# Fitting a minibinder to a DUF4402 surface

The surface this binder covers is a stretch of beta strands with a loop beside it. The strands offer mostly small side chains, plus a histidine and a tyrosine, while the loop presents a lysine, a proline and a glycine. The target is a DUF4402 domain-containing protein from Cetobacterium, and its partner is a 71-residue minibinder.

Target sequence: MKKILIFSFLLAATSISYSALENSAVESTMNITATIIKPLTVQVDGALDFGNILASSTSHAYSSFTVKGEENAKVKISFDNLSSDGSSFTVPIYSNNKDFFNITFNCTAKNNPGNLLNHTNNTIILTDGGENTLSIAATAQPRKDQTPGKYTGQITMRATYE

Starting binder: MKKYKAGIFEIEVLNDDVDVIGIHVEGEEKDGITYYLLIIVYYKKGKLKAAEIDIETDKDEKKVNLKVKLQ

Predicted structure:
């Protein structure tokens, strides 16, 4: 009676298992995107200069800020450390002799030039190729007893993307 | 020819060689009359300029139409 050999056997099953395991890999793709936007820049287009003015007189001066950045972006404008009364801002200017007086100014943006900006209406849009110009109109009325001399001060504007 | 609104004012700028950047309105009421100062800030030939316009209205006036030519 010969019989014995035939179930040496199932080597083919282990080979099939090995092949199936190699075909079980899975993969997926996650796309990565990023957009680099233009940084904001602000340029003063000239000093706010009242020139030679007389005490007790009312005088006006004009200047502008140019904001550049991402086209069609919304930008929030603020004037730091200034008191406001409605749409008018107050700036102290000082002499070397410690005398001072307040000037006032208001601000509009070129894309809506009759709309006065203030602490709550403070958003502009960079529509003209990523640019907008802010108009400044200021008023000085030195006191009757104002000390003669040169007076200086600053307006600091901050612009941020919304 | 461009038109602008600022407060009660409607302003038509007749010349087209200017770039208006601001229209500033200040007003003071006294004895039933409002004394307005209207300041138009603009560029002409690359120079920043302004036009100052004094206007008196009855205190109840709601709309004023202006036509201006900016020098």
């Amino acid at each position: 009676m010969k019989k014995i050999l035939i179930f040496s056997f199932l080597l083919a099953a282990t080979s099939i298992s090995y092949s199936a395991l190699e075909n079980s890999a899975v993969e997926s793709t996650m796309n990565i995107t990023a957009t680099i936007i233009k940084p904001l820049t602000v340029q003063v287009d000239g000093a706010l200069d009242f020139g030679n003015i007389l005490a007790s007189s009312t005088s006006h001066a004009y200047s502008s800020f140019t904001v550049k950045g991402e086209e069609n972006a919304k930008v929030k404008i603020s004037f730091d450390n200034l008191s406001s009364d409605g749409s008018s801002f107050t700036v102290p200017i000082y002499s070397n002799n410690k005398d001072f007086f307040n000037i006032t100014f208001n601000c509009t943006a070129k894309n809506n030039p009759g709309n006065l900006l203030n602490h709550t209406n403070n958003t502009i849009i960079l529509t003209d190729g990523g640019e907008n110009t802010l108009s400044i109109a200021a008023t000085a009325q030195p006191r009757k007893d104002q000390t003669p001399g040169k007076y200086t001060g600053q307006i600091t504007m901050r612009a941020t993307y919304e | 020819m461009k038109k602008y609104k600022a407060g009660i004012f409607e302003i038509e700028v007749l010349n087209d060689d200017v770039d208006v950047i601001g229209i500033h309105v200040e007003g003071e009421e006294k004895d039933g009359i409002t004394y307005y100062l209207l300041i138009i800030v603009y560029y002409k030939k690359g120079k920043l300029k302004a036009a100052e316009i004094d206007i008196e209205t009855d205190k109840d006036e709601k709309k004023v139409n202006l036509k201006v030519k900016l020098q």

At the outset, the binder's third strand runs past target K110, P113 and S135, while its fourth and fifth strands cover target H60 through S64. Every structure and outcome here is predicted, and none is measured.

Each mutant carries one or more replacements, always in the binder, and is compared with the parent, meaning the best design so far.

## 1. H24→W

Q: Would H24→W be expected to raise or lower binding relative to the starting design?

A: Lower it, most likely, and by a lot. In the third strand, H24 lies against target T108 and A137 and hydrogen-bonds to target N106 and S135. With tryptophan, no reliable complex emerges, perhaps because the double ring is too large for this spot. H24 stays.

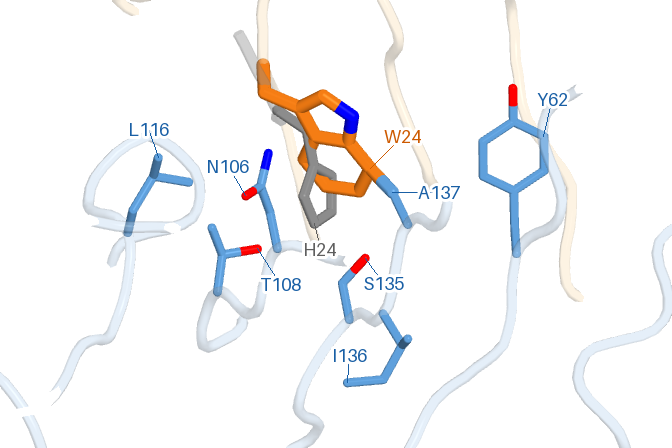
H24→W, with the old side chain in gray, the new one in orange, and target residues including N106, T108 and S135 in blue. These views use one predicted model apiece and draw its polar contacts as dashes; some don't hold up in repeat predictions, and the text doesn't count them.

## 2. H24→F, K30→I, I39→P, A51→E

Q: Any modelled binding benefit from H24→F, K30→I, I39→P and A51→E together?

A: Yes, a predicted benefit. F24 gives up histidine's hydrogen bonds but keeps most of its neighbors and reaches target L116, suggesting that a nonpolar ring suits this patch. P39 still touches target Y62 but loses target H60, while positions 30 and 51 make no lasting contact before or after. Packing against target P113 shifts from binder I23 to V20.

This mutant alone cannot apportion the credit. All four replacements pass into the new parent.

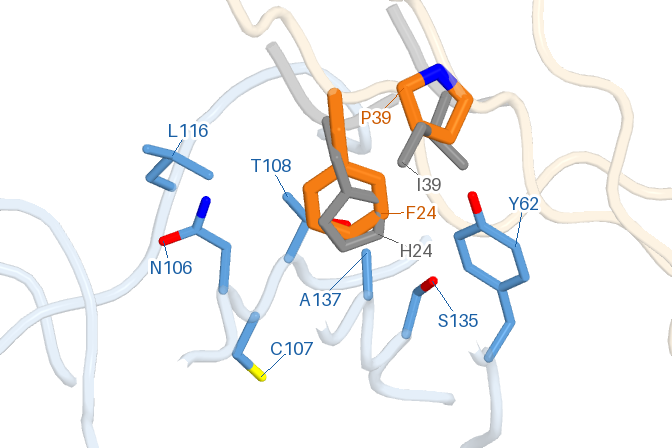
H24→F and I39→P, with target residues including Y62, N106, L116 and A137.

## 3. I21→S

Q: True or false: I21→S weakens predicted binding.

A: False; predicted binding barely shifts. I21 rests against target K110, T133 and S135, with a backbone hydrogen bond to target T108. Serine keeps the first two contacts and hydrogen-bonds to target S135 instead, as does the backbone of binder G22. The new polar contacts may just offset the lost bulk. The parent keeps I21.

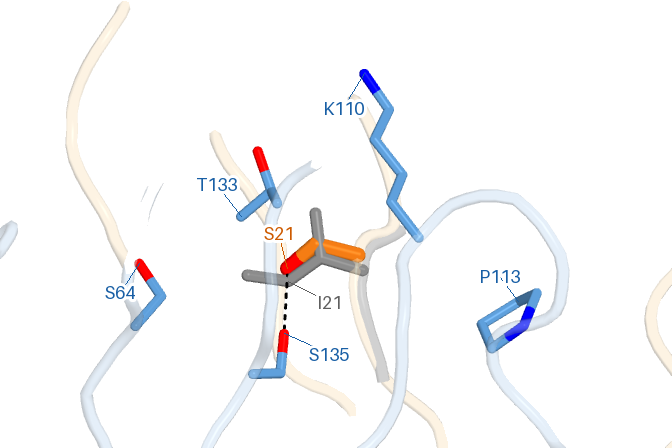
I21→S beside target K110, T133 and S135.

## 4. A6→K, I21→L, L37→E

Q: Are A6→K, I21→L and L37→E expected to raise or lower binding relative to the parent?

A: Lower it sharply, by prediction. In the parent, A6 sits against target G114, I21 against target T133, and L37 against target H60. The mutant has no dependable placement. A long lysine may crowd the loop, or glutamate may spoil leucine's packing, but the effects cannot be separated. None is kept.

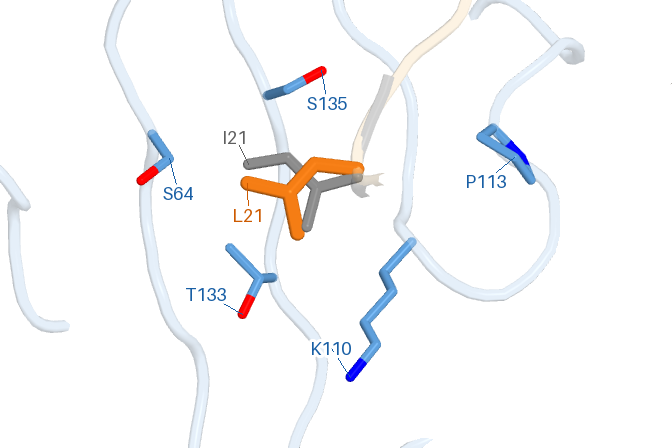
I21→L near target K110, T133 and S135.

## 5. V20→L, L37→Q, L48→R

Q: Does computed binding gain anything from V20→L, L37→Q and L48→R?

A: Nothing. The set is a large predicted liability. V20 normally meets target P113, L37 meets target H60, and L48 meets target D45 and S63. Arginine near an aspartate looks attractive on paper, yet no convincing complex forms. Making both leucines polar may cost too much packing. The parent stands.

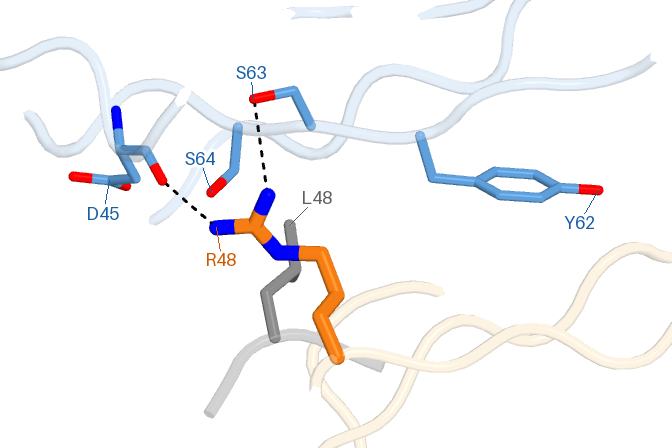
L48→R with target D45, Y62, S63 and S64.

## 6. Y4→L, D19→R, G22→L

Q: True or false: Y4→L, D19→R and G22→L make a weaker predicted binder.

A: True, much weaker in the model, with no trustworthy pose. The parent's Y4 leans on target P113, and its D19 forms a salt bridge with target K110. Arginine would put like charges together, and leucine may not fit where G22 skims the target. Either could contribute, and the set is dropped.

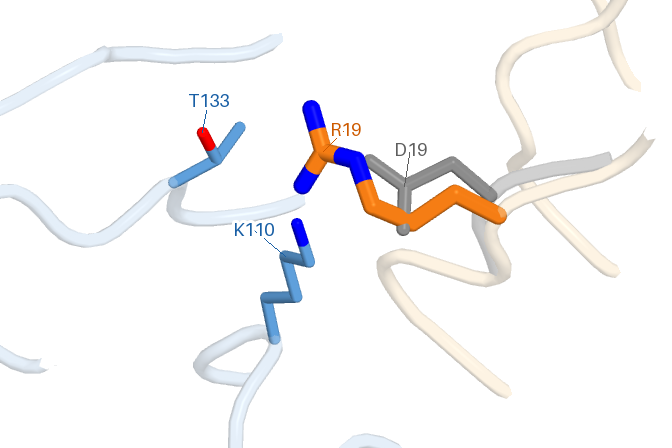
D19→R laid onto the parent's pose, beside target K110 and T133.

## 7. K5→Y

Q: Would K5→Y be expected to raise or lower binding?

A: Neither; it leaves predicted binding about the same. Lysine and tyrosine both only graze target G114 from the first strand, which probably explains why such different side chains perform alike. K5 remains.

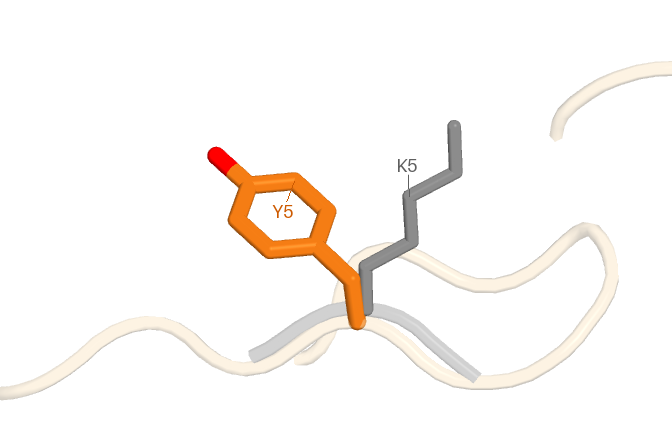
K5→Y, with no target residue close enough to be drawn.

## 8. E12→D, I30→K, L37→I, Y43→K

Q: Any expected binding benefit from E12→D, I30→K, L37→I and Y43→K?

A: None. They are a predicted liability. Positions 12 and 30 stay off the interface. Y43 hydrogen-bonds to target D45 and S64, whereas K43 makes a salt bridge with that aspartate. Isoleucine at 37 only brushes target H60, where leucine packs against it. That loosening is a plausible cause, though it is not isolated. The parent is unchanged.

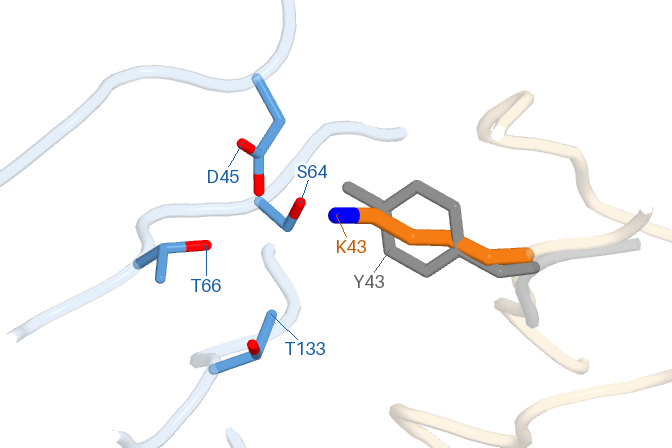
Y43→K with target D45, S64, T66 and T133.

## 9. I23→F, F24→L, V41→A

Q: True or false: I23→F, F24→L and V41→A reduce modelled binding.

A: True, modelled binding falls steeply, and the binder's position becomes uncertain. In the parent, I23 shares a backbone hydrogen bond with target P113, F24 covers the patch around target T108, and V41 touches target Y62 and S135. Shrinking two packing side chains may hollow out the interface. All three replacements are discarded.

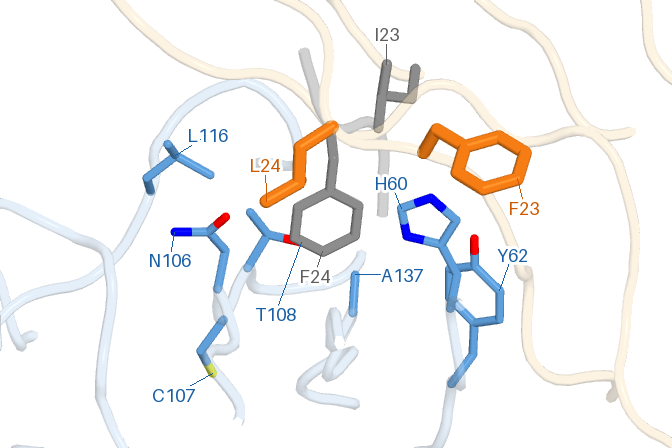
F24→L and I23→F, with target residues including Y62, T108 and L116.

## 10. L37→T

Q: Relative to the parent, would L37→T be expected to raise or lower binding?

A: Lower it, most likely. The shorter threonine loses leucine's contact with target H60, and binder E52 also stops packing against target H60 and Y62. Because this replacement comes alone, it suggests that leucine's nonpolar reach matters here. L37 is retained.

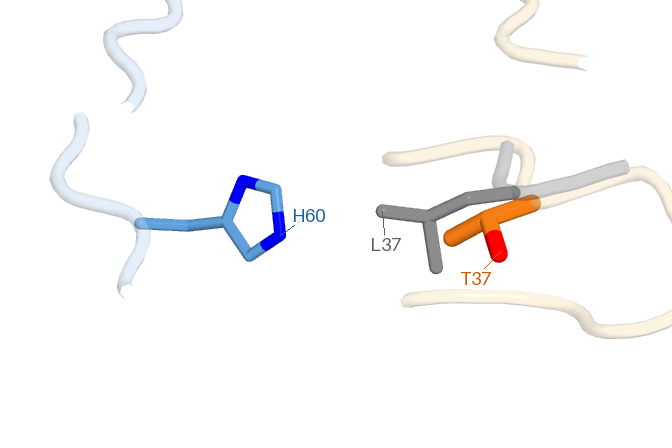
L37→T next to target H60.

## 11. Y4→I, A6→F, I23→N, L48→Y

Q: Is there a modelled binding benefit from Y4→I, A6→F, I23→N and L48→Y?

A: No, the prediction is a heavy loss, without a credible complex. Y4, A6 and I23 all meet the target loop at P113 and G114, while L48 lies by target S63. New rings at 6 and 48 might crowd those contacts, but no single culprit can be named. The parent carries on.

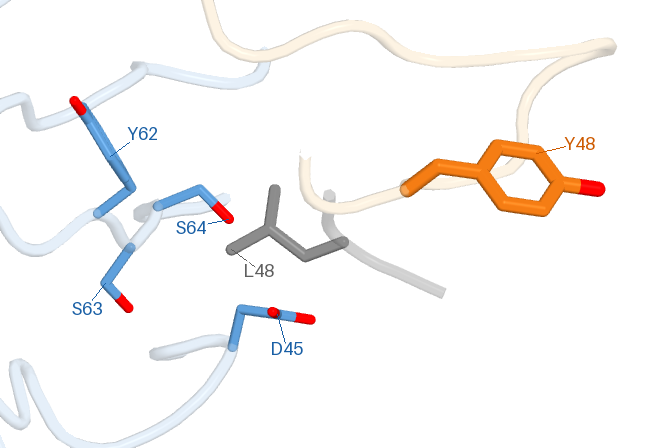
L48→Y laid onto the parent's pose, near target D45, Y62, S63 and S64.

## 12. F24→H

Q: True or false: F24→H is expected to weaken binding.

A: True, expected binding becomes far weaker. F24 spans target N106, C107, T108, L116, S135 and A137, and restoring the more polar histidine leaves no reliable pose. This isolates phenylalanine's value in the current parent. The starting design does dock with histidine, so the other replacements from mutant 2 may increase reliance on the nonpolar ring. F24 stays.

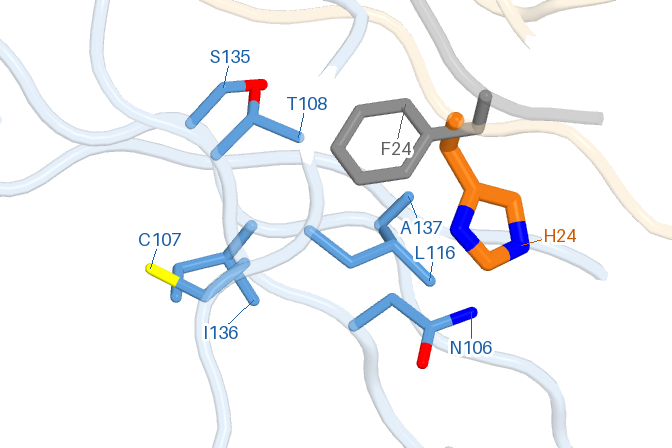
F24→H laid onto the parent's pose, among target N106, T108, L116 and A137.

## 13. V20→D, I21→Y, G22→N, L37→Q

Q: Would V20→D, I21→Y, G22→N and L37→Q move predicted binding up or down?

A: Far down, most likely. Three consecutive residues change where the third strand passes target T108, K110 and P113, and the leucine facing target H60 goes too. No clear docking results. Extra bulk at 21 and 22, or a charge against the target's proline, could be responsible. Nothing is carried forward.

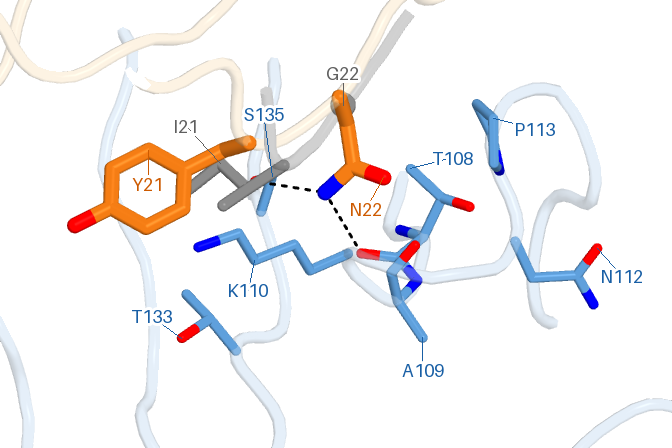
I21→Y and G22→N, with target residues including T108, K110, P113 and S135.

## 14. I21→S, Y43→K, N65→T

Q: Any predicted binding benefit from I21→S, Y43→K and N65→T?

A: Yes, a computed gain. S21 keeps the backbone hydrogen bond to target T108 and adds bonds to target S135, which binder G22 also engages. K43 trades tyrosine's hydrogen bonds for a salt bridge with target D45. Position 65 makes no lasting contact either way.

Serine alone is neutral in mutant 3, and K43 belongs to a losing set in mutant 8, so the benefit may depend on the combination. All three enter the new parent.

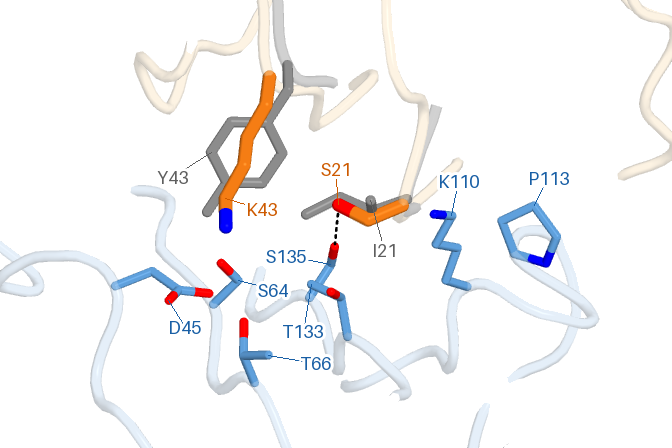
I21→S and Y43→K, with target residues including D45, K110 and S135.

## 15. E26→F

Q: True or false: E26→F makes a weaker predicted binder.

A: False, it becomes a stronger one in the model. Glutamate makes only glancing contact with target H60, N106 and T139. Phenylalanine settles against target H60 and A137, apparently extending the nonpolar surface beside binder F24. This single replacement earns the credit, and the mutant becomes the parent.

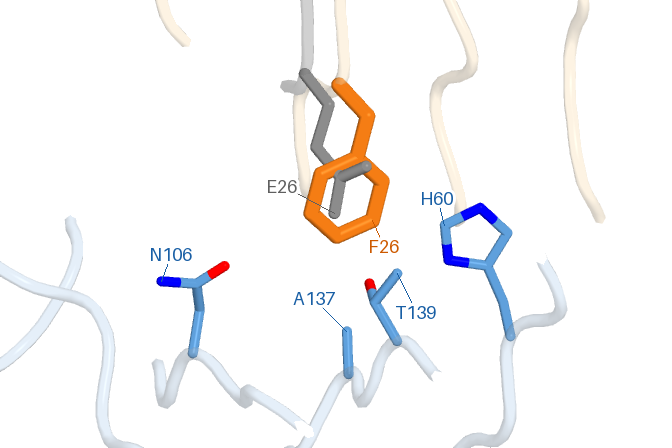
E26→F with target H60, N106, A137 and T139.

## 16. V20→D, F24→W, F26→L

Q: Compared with the parent, are V20→D, F24→W and F26→L expected to raise or lower binding?

A: Lower it greatly, by prediction, leaving no well-defined complex. Both phenylalanines by target A137 are replaced, and the valine against target P113 becomes charged. The result echoes tryptophan's poor showing in mutant 1, although any of the three may contribute. The parent holds.

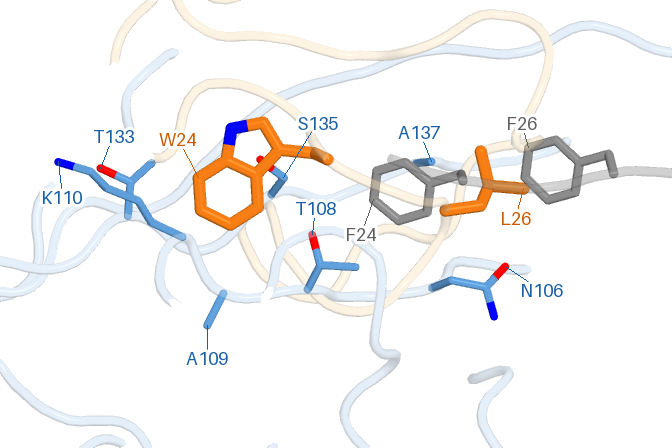
F24→W and F26→L laid onto the parent's pose, near target N106, T108, S135 and A137.

## 17. K5→R, V20→R, F24→L, E52→Y

Q: Does modelled binding benefit from K5→R, V20→R, F24→L and E52→Y?

A: No. They are a major predicted liability, with no dependable pose. K5 hardly reaches the target, but V20 contacts target P113, F24 covers the central patch, and E52 hydrogen-bonds to target Y62. Losing the ring at 24 is a reasonable suspect, though leucine is never tested there alone. The set is rejected.

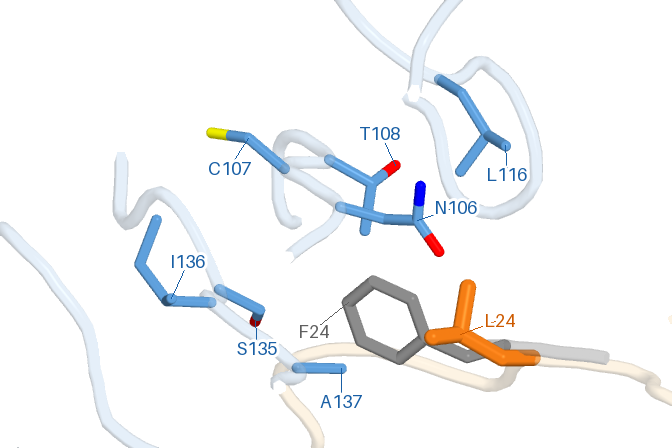
F24→L among target N106, T108, L116 and A137.

## What this target wants from a binder

The best design is mutant 15, predicted to bind far better than the start and with a confidently modelled interface. It carries I21→S, H24→F, E26→F, K30→I, I39→P, Y43→K, A51→E and N65→T.

Final binder: MKKYKAGIFEIEVLNDDVDVSGIFVFGEEIDGITYYLLPIVYKKKGKLKAEEIDIETDKDEKKVTLKVKLQ

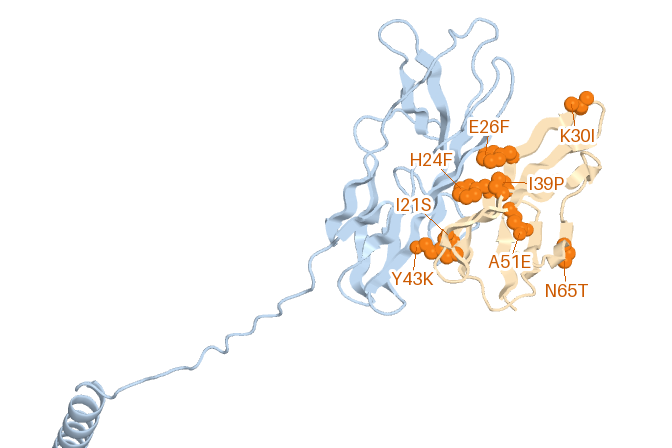
The final complex, with the target in pale blue, the binder in pale orange, and side chains that differ from the start as orange spheres.

The predictions favor a nonpolar center: phenylalanine at binder position 24 over target T108, L116 and A137, another at 26 against target H60 and A137, and leucine at 37 reaching target H60. Single replacements support all three choices.

Around that center, they favor matched polar partners. Binder S21 and the G22 backbone bond to target S135, binder K43 pairs with target D45, and binder D19 pairs with target K110. Binder Y4, A6, V20 and I23 hold the target's loop, while binder P39, V41, A50 and E52 surround target Y62. These preferences are less certain, since they rest mainly on contacts and grouped replacements.

The predictions argue most directly against tryptophan or histidine at 24 and threonine at 37. More tentatively, they discourage leucine at 24, charge at 20, a positive residue at 19, and bulk at 6 or 22.